The target was the methyltransferase type 11 domain-containing protein from Bacteria candidate phyla.

Target sequence: MHINSLNIMHEFIEKYLPDDDLKVLDLGSRVVKNQEHLGSYRQFFTNSKWKYTGADTEAGNNVDEVIQSYNFPFEDETFDFVVSGQTVEHVEYPWQWFKELARVLKKGGLCCIIAPAVIHEHKYPIDTYRYYPDGMRALANWSGLSVIKVERVVVDKKMEDTYLIAQKPLNQ

Starting minibinder sequence: MLSEAERERSVGKVLKMVAKKLLKPLSDPEIARGFGPEEPEIRRRLARNEMNQDELQEVLDRADEIKAALQ

The predicted pose of the binder on its target:
Amino acid sequence: MHINSLNIMHEFIEKYLPDDDLKVLDLGSRVVKNQEHLGSYRQFFTNSKWKYTGADTEAGNNVDEVIQSYNFPFEDETFDFVVSGQTVEHVEYPWQWFKELARVLKKGGLCCIIAPAVIHEHKYPIDTYRYYPDGMRALANWSGLSVIKVERVVVDKKMEDTYLIAQKPLNQ
Amino acid sequence: MLSEAERERSVGKVLKMVAKKLLKPLSDPEIARGFGPEEPEIRRRLARNEMNQDELQEVLDRADEIKAALQ
């Protein structure tokens, strides 16, 4: 977890999450033991009306649901919001992952997805892709999401992220 | 997105939260020892929110490296 991704996610939550009963899914939520100092995005969901579900392919710290990458164990249109960071670069078929994300997202619901554009190769257990704005836009559009914002940002000398904010249309 | 001023306030809240969280690993004597003689000054600056984002990221990275080495 890098401080820049916390800044992006906090801004997203401050701007878009209303004071209502909401269900939020965090895809790739597991906190790795030797990197737990910053915690997870769970810490930003402070409103008692918000129900946060942490999901990961492996059990561990901050995991409420163990999932498969392309078959999430949730009903259609369950979540008001879906967030993810440092996850989709470890996924073999990101278009299938995005289809499942879009499926579980409610109509009118939003997602915030953060993934690297530039970073040293890290296998966990695989490292598959880097995500530029055009690539993120293509995945969102293909999965039926409408792009609100997609930006590539410099994190430091060695690292750049792309983040996507997208919405599931009300009428499809 | 937020205005520039709103974004700066949002970032400020995150940096305060990060500084407070980094004080916890420094309470572990093994991690604190890994920082060496600079640890008391680092702890003081964290407690007073005197570090910018780059300085906080460096403290975080050092804490992660020290913890990994203590396996």

All structures and binding effects described here were predicted by computation rather than measured.

The first round introduced Val18→Leu in helix 1 of the binder and Asp64→Asn in helix 4. Predicted affinity decreased sharply, and the variant could not be placed reliably on the target. Val18 had rested against target Ile3 and Leu38, while Asp64 had contacted target Gln35 and hydrogen-bonded to His37. Either added bulk or lost charge could have been responsible. The starting design remained the template, the best design so far and the basis for the next comparison.

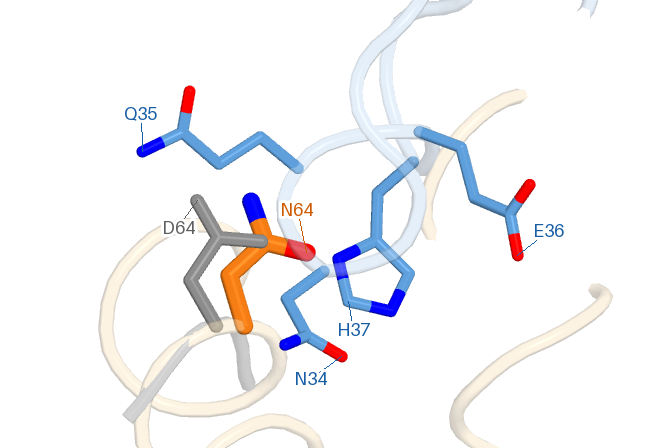
Asp64→Asn overlaid on the earlier pose near target Asn34 to His37, with the old side chain gray, the new one orange and target residues blue. These views use one predicted model apiece and draw its polar contacts as dashes; the text goes by what most predictions agree on, which may be fewer bonds.

Round 2 combined Lys21→Phe, Gln57→Asn and Lys67→Arg, which decreased predicted affinity and were discarded. In helix 1, Phe21 lay against target His37 and Gln43 but could not keep the lysine's hydrogen bond to Gln43. In helix 4, the shorter Asn57 lost hydrogen bonds to target His2 and the Ile3 backbone, and Arg67 gave up the salt bridge to target Glu36. These polar losses plausibly outweighed a new contact between binder Leu60 and target Ile3.

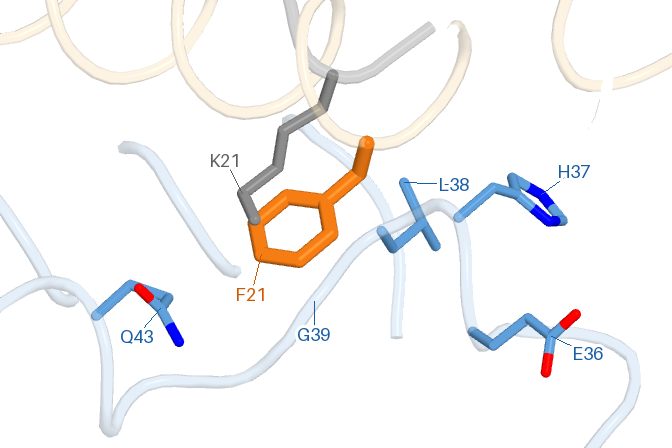
Lys21→Phe beside target His37, Leu38 and Gln43.

In round 3, Met17→Leu in helix 1 left predicted affinity essentially unchanged. Methionine had touched target Gln43 and Phe44, whereas the branched leucine reached only Gln43. The Phe44 contact therefore seemed dispensable with another hydrophobic residue in place, but the template kept methionine.

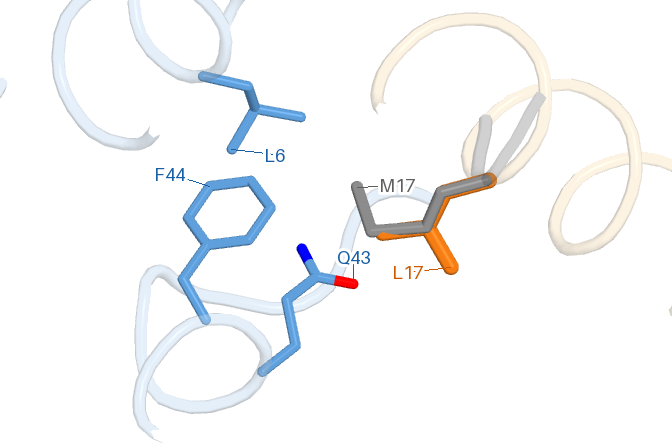
Met17→Leu with target Leu6, Gln43 and Phe44.

Val18→Glu and Gln53→Lys followed in round 4, bringing a large decrease in predicted affinity and no dependable model of the complex. Glutamate would have put a charge against the hydrophobic target residues Ile3 and Leu38. In helix 4, lysine replaced an amide that had touched target Ile3 and hydrogen-bonded to Asn7. Either could have been costly, and neither was kept.

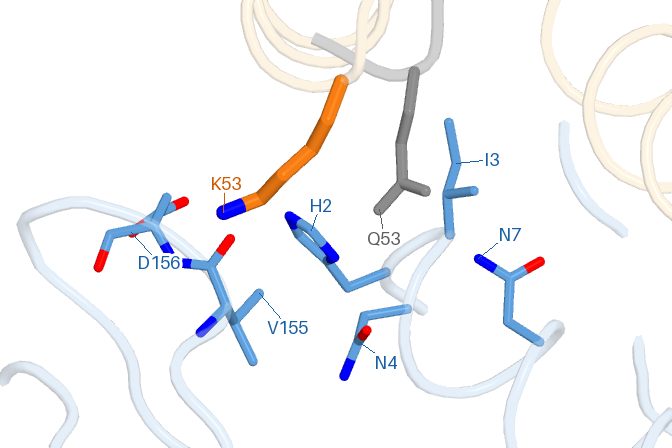
Gln53→Lys overlaid on the earlier pose near target His2, Ile3, Asn4 and Asn7.

Round 5 tested Leu22→His alone, and predicted affinity decreased greatly, leaving no credible binding orientation. This helix 1 leucine had only grazed target His37, so its contacts did not explain the size of the effect. A polar ring may instead have disturbed the binder's own packing. Leucine was retained.

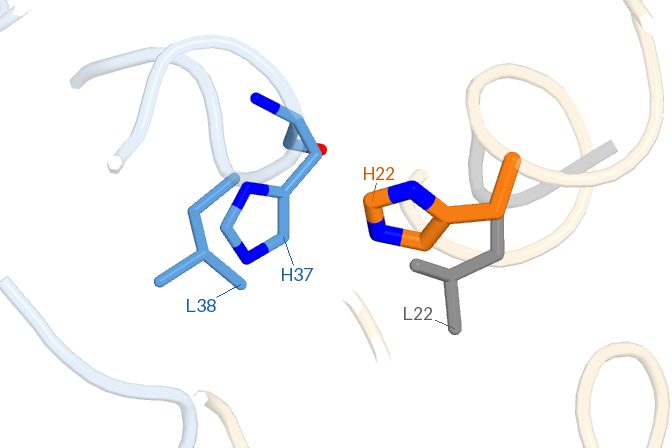
Leu22→His next to target His37 and Leu38.

With Val14→Pro, Leu56→Ile and Gln71→Glu in round 6, predicted affinity decreased steeply; the binder's placement became uncertain and the set was dropped. Val14 had nestled among target Leu6, Asn7, His10 and Phe44, whereas binder Leu56 and Gln71 had merely brushed target Ile3 and Asn34, respectively. Proline lacks a backbone hydrogen-bond donor and could have distorted helix 1, although its effect was not isolated.

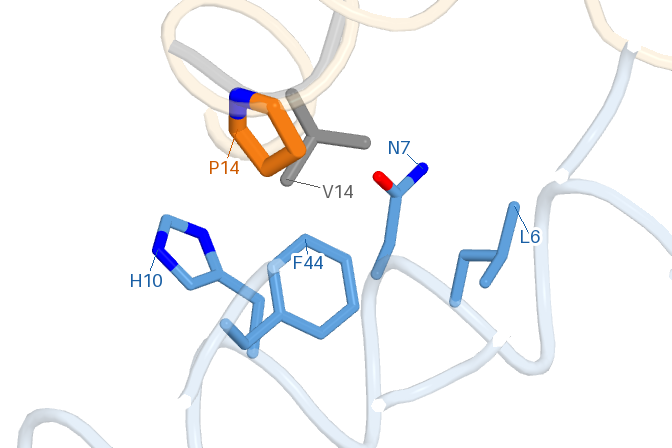
Val14→Pro among target Leu6, Asn7, His10 and Phe44.

Round 7 brought together Ser3→Asp, Val11→Thr and Asp64→Glu. Predicted affinity increased, and this variant became the template. Binder position 3, in the opening loop, had no stable target contact before or after. Thr11 touched target Asn7 more lightly than valine had, and Glu64 stayed against target Gln35 but lost the hydrogen bond to His37. The gains lay elsewhere: target Glu11 acquired a contact with binder Met1 and a hydrogen bond from the backbone of binder Leu2. A better-seated amino terminus may explain the increase, but no single substitution could be credited.

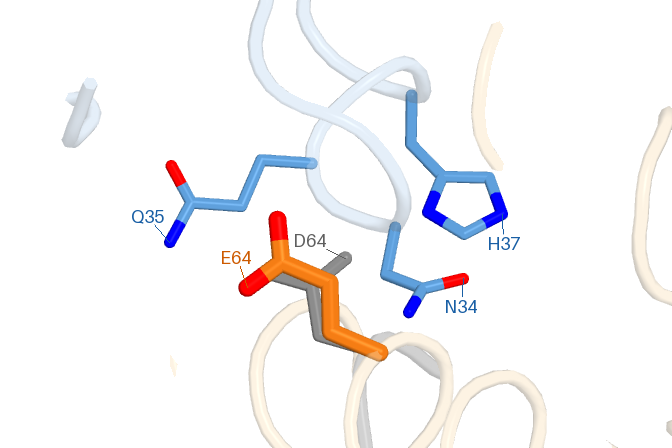
Asp64→Glu with target Asn34, Gln35 and His37.

In round 8, Leu2→Glu, Leu22→Thr and Leu56→Gln greatly decreased predicted affinity, gave no reliable complex and were rejected. Binder Leu2 had lain against target Glu11 and Lys15, where a glutamate risked repulsion from Glu11. The other two leucines had only skimmed target His37 and Ile3, but making them polar may have weakened the binder's helical packing.

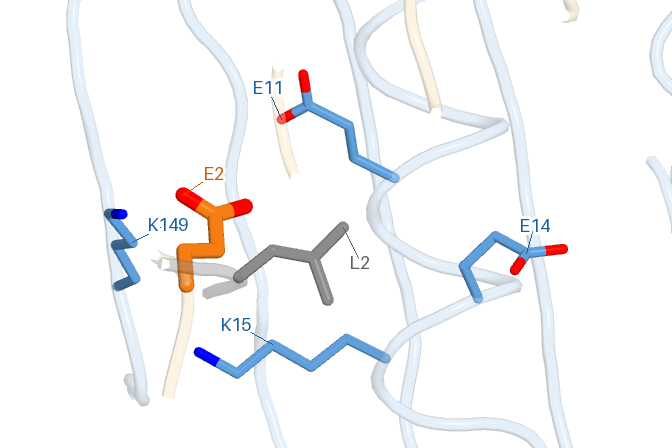
Leu2→Glu near target Glu11, Glu14, Lys15 and Lys149.

The single substitution of round 9, Ser10→Asp, produced a large decrease in predicted affinity and was not adopted. The helix 1 serine had hydrogen-bonded to target His10, while the variant had no well-defined binding position. Aspartate lacks serine's donor hydroxyl, and its charge may have been unwelcome near target Glu11 and Glu14.

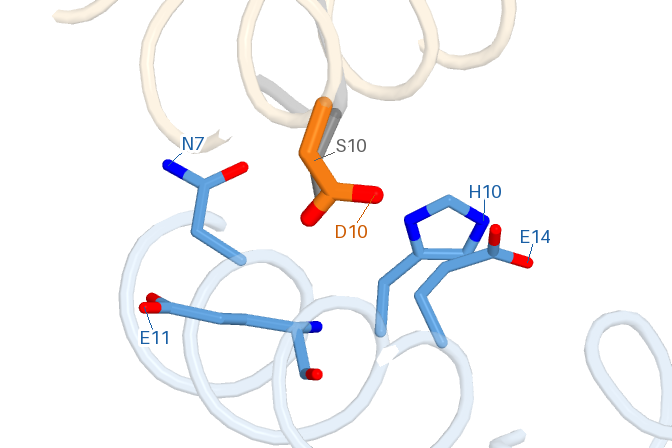
Ser10→Asp with target Asn7, His10, Glu11 and Glu14.

Round 10 introduced Pro25→Leu, Ala63→Lys and Gln71→Arg; predicted affinity decreased and the template stood. Lys63, in helix 4, formed a hydrogen bond to the backbone of target Asn34, but the terminal Arg71 lost glutamine's hydrogen bond to that residue. Leu25 made less contact with target His37 than proline had. Binder Leu2 also lost its hydrogen bond to target Glu11, and binder Glu64 its contact with target Gln35. These losses apparently outweighed some new packing elsewhere.

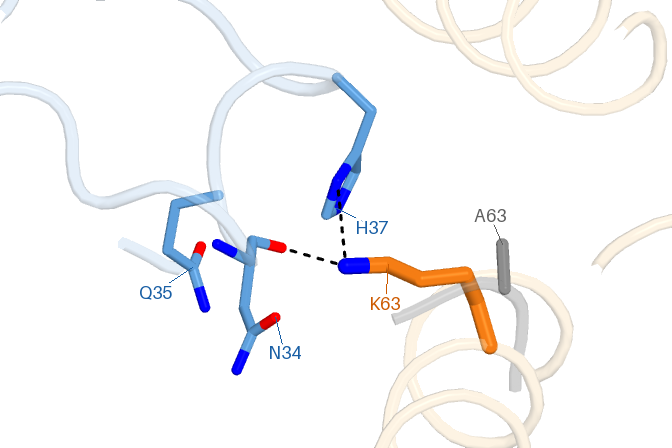
Ala63→Lys beside target Asn34, Gln35 and His37.

When Leu15→Met, Leu22→Phe and Ala63→Lys were combined in round 11, predicted affinity decreased sharply. The binder was modelled in a different orientation, with positions 15 and 22 losing their light contacts with target Ile3 and His37. Lys63 now lay along target Lys15 to Pro18 and hydrogen-bonded to the backbone of target Glu14 and Leu17. These contacts apparently did not make up for the original arrangement, and the variant was set aside.

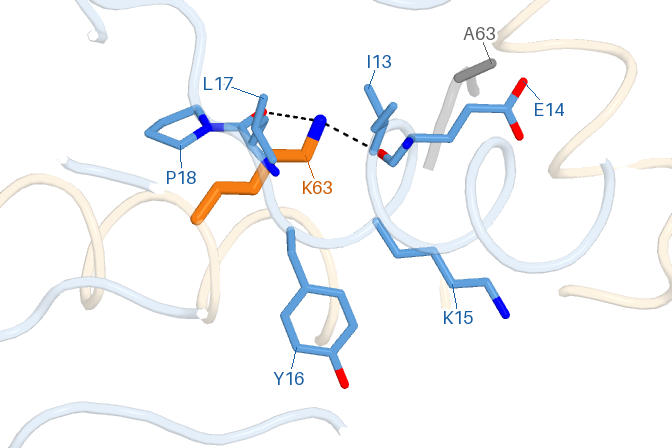
Ala63→Lys near target Ile13 to Pro18, with the old binder overlaid on the new pose.

Round 12 paired Leu56→Ala with Lys67→Arg, both in helix 4. A large decrease in predicted affinity followed, without a trustworthy bound structure, and both were discarded. Leu56 had scarcely reached target Ile3, so shortening it may have mattered more within the binder. Lys67 had formed a salt bridge with target Glu36, which arginine, despite its equal charge, had not preserved in round 2.

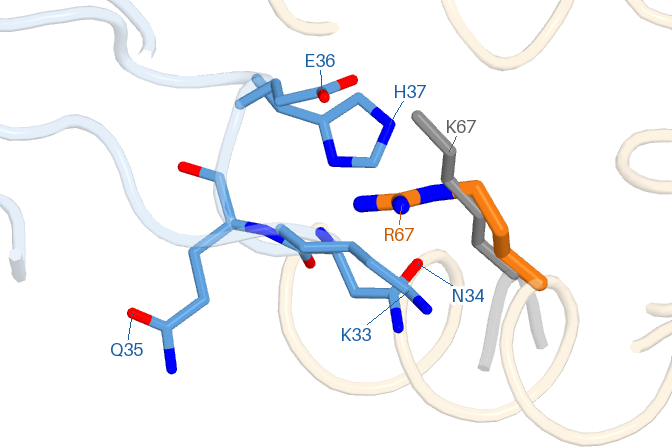
Lys67→Arg overlaid on the earlier pose near target Lys33 to His37.

Thr11→Arg, Lys21→Arg and Glu64→Met, in round 13, made no appreciable difference to predicted affinity and were not carried forward. Arg11 contacted target Asn7 and formed a salt bridge with Glu11. Arg21 exchanged contacts with target Leu38 and Gln43 for His37 and Gly39, hydrogen-bonding to the backbone of Glu36 and His37, while Met64 touched target Gln35 and His37. These gains may have been offset because binder Leu2 lost its hydrogen bond to target Glu11 and binder Val18 its contact with target Leu38.

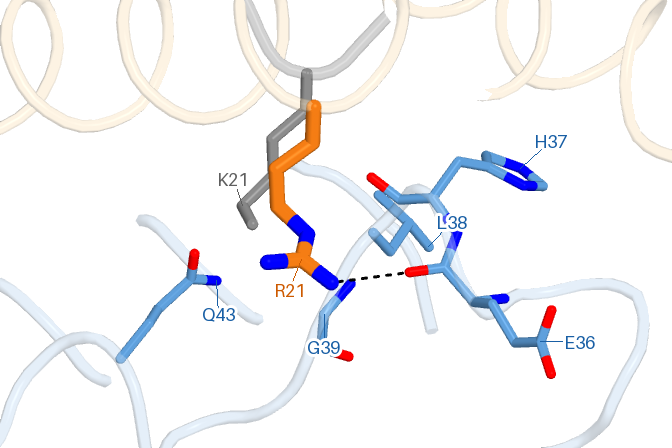
Lys21→Arg with target Glu36 to Gly39 and Gln43.

Round 14 made Met1→Ala, Met17→Arg and Gln57→Glu, and predicted affinity decreased greatly. No convincing complex emerged, so the template was kept. Alanine could hardly have filled the space of binder Met1 against target Glu11, Lys149 and Ile165. Arg17 would have brought charge beside target Phe44, and Glu57 lacked the amide of the glutamine that had bonded to the backbone of target Ile3. Any of these could have contributed.

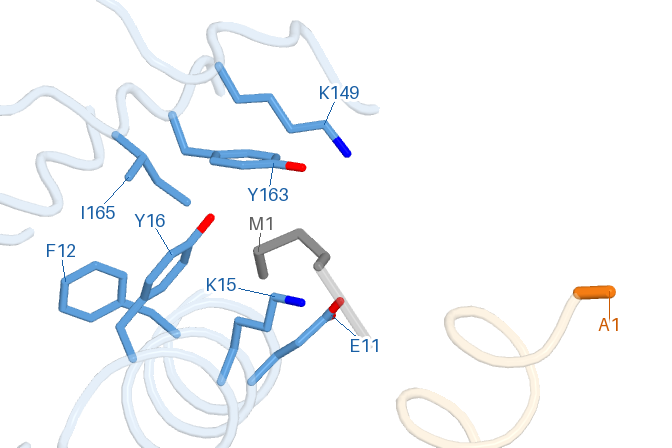
Met1→Ala overlaid on the earlier pose near target Glu11, Lys15, Lys149 and Ile165.

In round 15, Leu60→Ala alone greatly increased predicted affinity and entered the template. The helix 4 leucine had pressed against target His37 and Leu38; alanine kept the Leu38 contact and hydrogen-bonded to His37 through its own backbone. Binder Lys21, Leu22 and Ala63 all settled against target His37 as well. In exchange, binder Val18 and Lys21 left target Leu38, and Lys21 lost its hydrogen bond to target Gln43. The smaller side chain probably made room for the histidine to sit more snugly between helices 1 and 4.

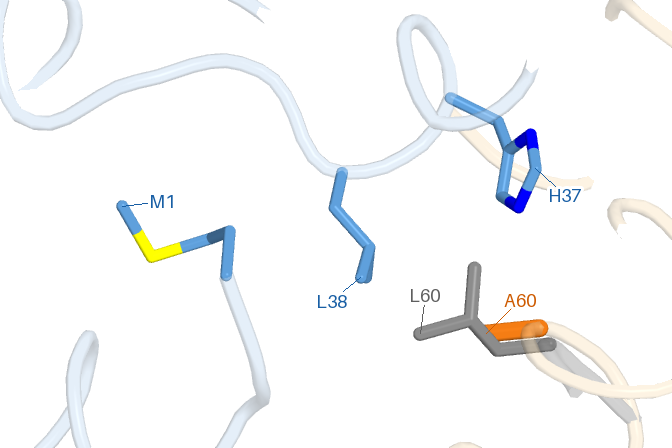
Leu60→Ala beside target Met1, His37 and Leu38.

Pro25→Ala and Ala63→Ile were tested in round 16. Predicted affinity increased, and both joined the template. Ala25 touched target His37 more lightly than proline had, while Ile63 maintained contact with it through a larger hydrophobic side chain. Isoleucine may have covered the ring better, or alanine may have suited helix 1 better than proline; the pair did not separate these explanations.

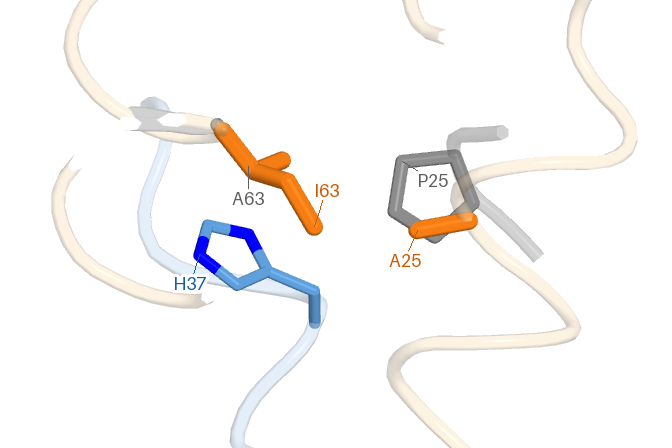
Ala63→Ile and Pro25→Ala with target His37.

Round 17 altered helix 4 with Leu56→Phe, Gln57→Arg and Lys67→Tyr, which decreased predicted affinity steeply and were rejected. Phe56, like leucine, hardly reached target Ile3. Arg57 lay against target Asp156, abandoning the hydrogen bonds to His2 and the Ile3 backbone. Tyr67 kept contact with target Asn34 but lost the salt bridge to Glu36 and a hydrogen bond to His37. As in round 2, losing these polar anchors was a likely cause, despite additional packing by binder Met1.

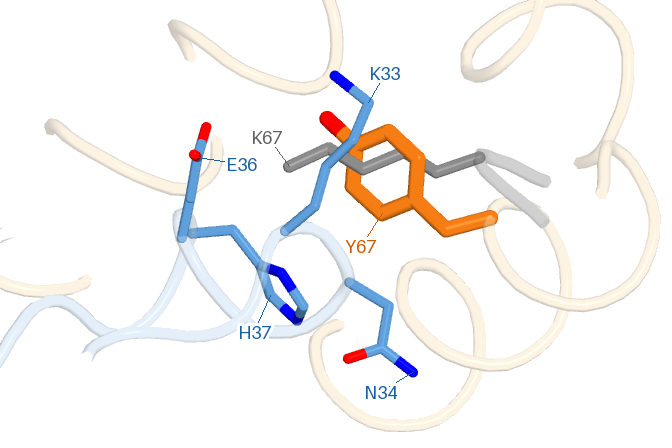
Lys67→Tyr near target Lys33, Asn34, Glu36 and His37.

After Gln53→Met in round 18, predicted affinity stayed about level, and the template kept glutamine. Methionine spread across target Ile3, Asn4 and Asn7 but gave up the hydrogen bond to Asn7, which bonded to binder Thr11 instead. Binder Leu2 gained contact with target Glu14 and lost its hydrogen bond to Glu11. The exchanges appeared to balance.

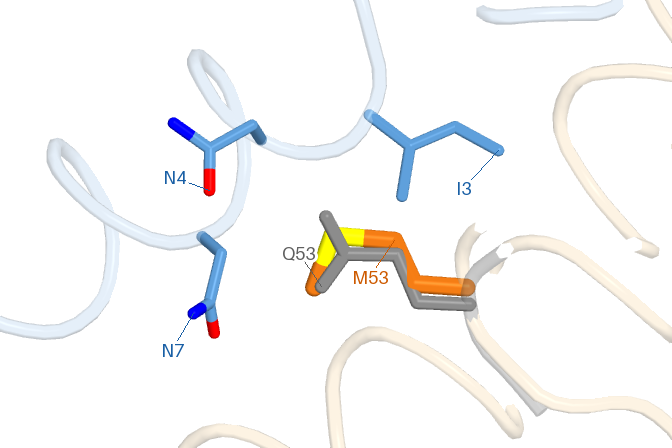
Gln53→Met with target Ile3, Asn4 and Asn7.

The best design overall was that of round 16, carrying Ser3→Asp, Val11→Thr, Pro25→Ala, Leu60→Ala, Ala63→Ile and Asp64→Glu. Its predicted affinity was far above that of the starting design, and its interface was modelled with confidence.

Final sequence: MLDEAERERSTGKVLKMVAKKLLKALSDPEIARGFGPEEPEIRRRLARNEMNQDELQEVADRIEEIKAALQ

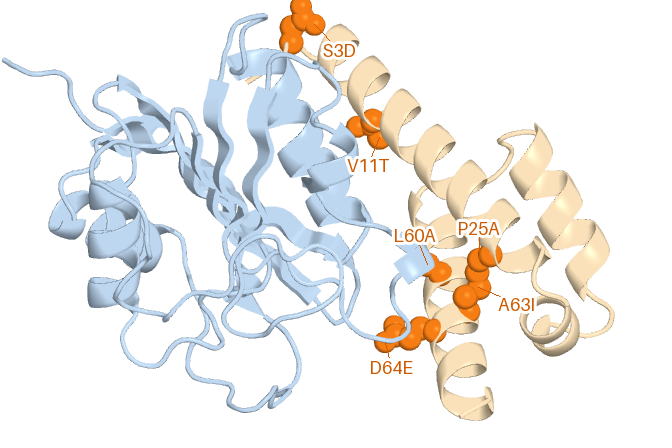
The whole final complex, with the target pale blue, the binder pale orange and side chains that differ from the start as orange spheres.

Taken together, the predictions favored a binder that made room for target His37 and surrounded it with nonpolar side chains. The clearest evidence supported a small alanine at binder position 60 and leucine at 22; Ile63 and Ala25 were supported only as a pair. Along the target's amino-terminal helix and nearby surface, the favored design kept hydrophobic binder residues at Met1, Leu2, Val14 and Val18, with methionine or leucine acceptable at 17. It also kept a small, neutral Ser10 bonded to target His10. Polar anchoring came from binder Gln57 at target His2 and Ile3, and binder Lys67 at target Glu36, although neither was varied alone. Binder position 53 accepted glutamine or methionine, and positions 11, 21 and 64 tolerated a joint change.

The predictions argued most directly against aspartate at binder position 10, histidine at 22 and the bulk of leucine at 60. With less certainty, because the substitutions came in groups, they disfavored proline at 14, charges at the hydrophobic contacts, lysine at 63, and replacement of Leu56, Gln57 or Lys67. Every variant that altered binder Leu22 or Leu56 had much lower predicted affinity, so a light contact with the target was no sign that a residue could safely be changed.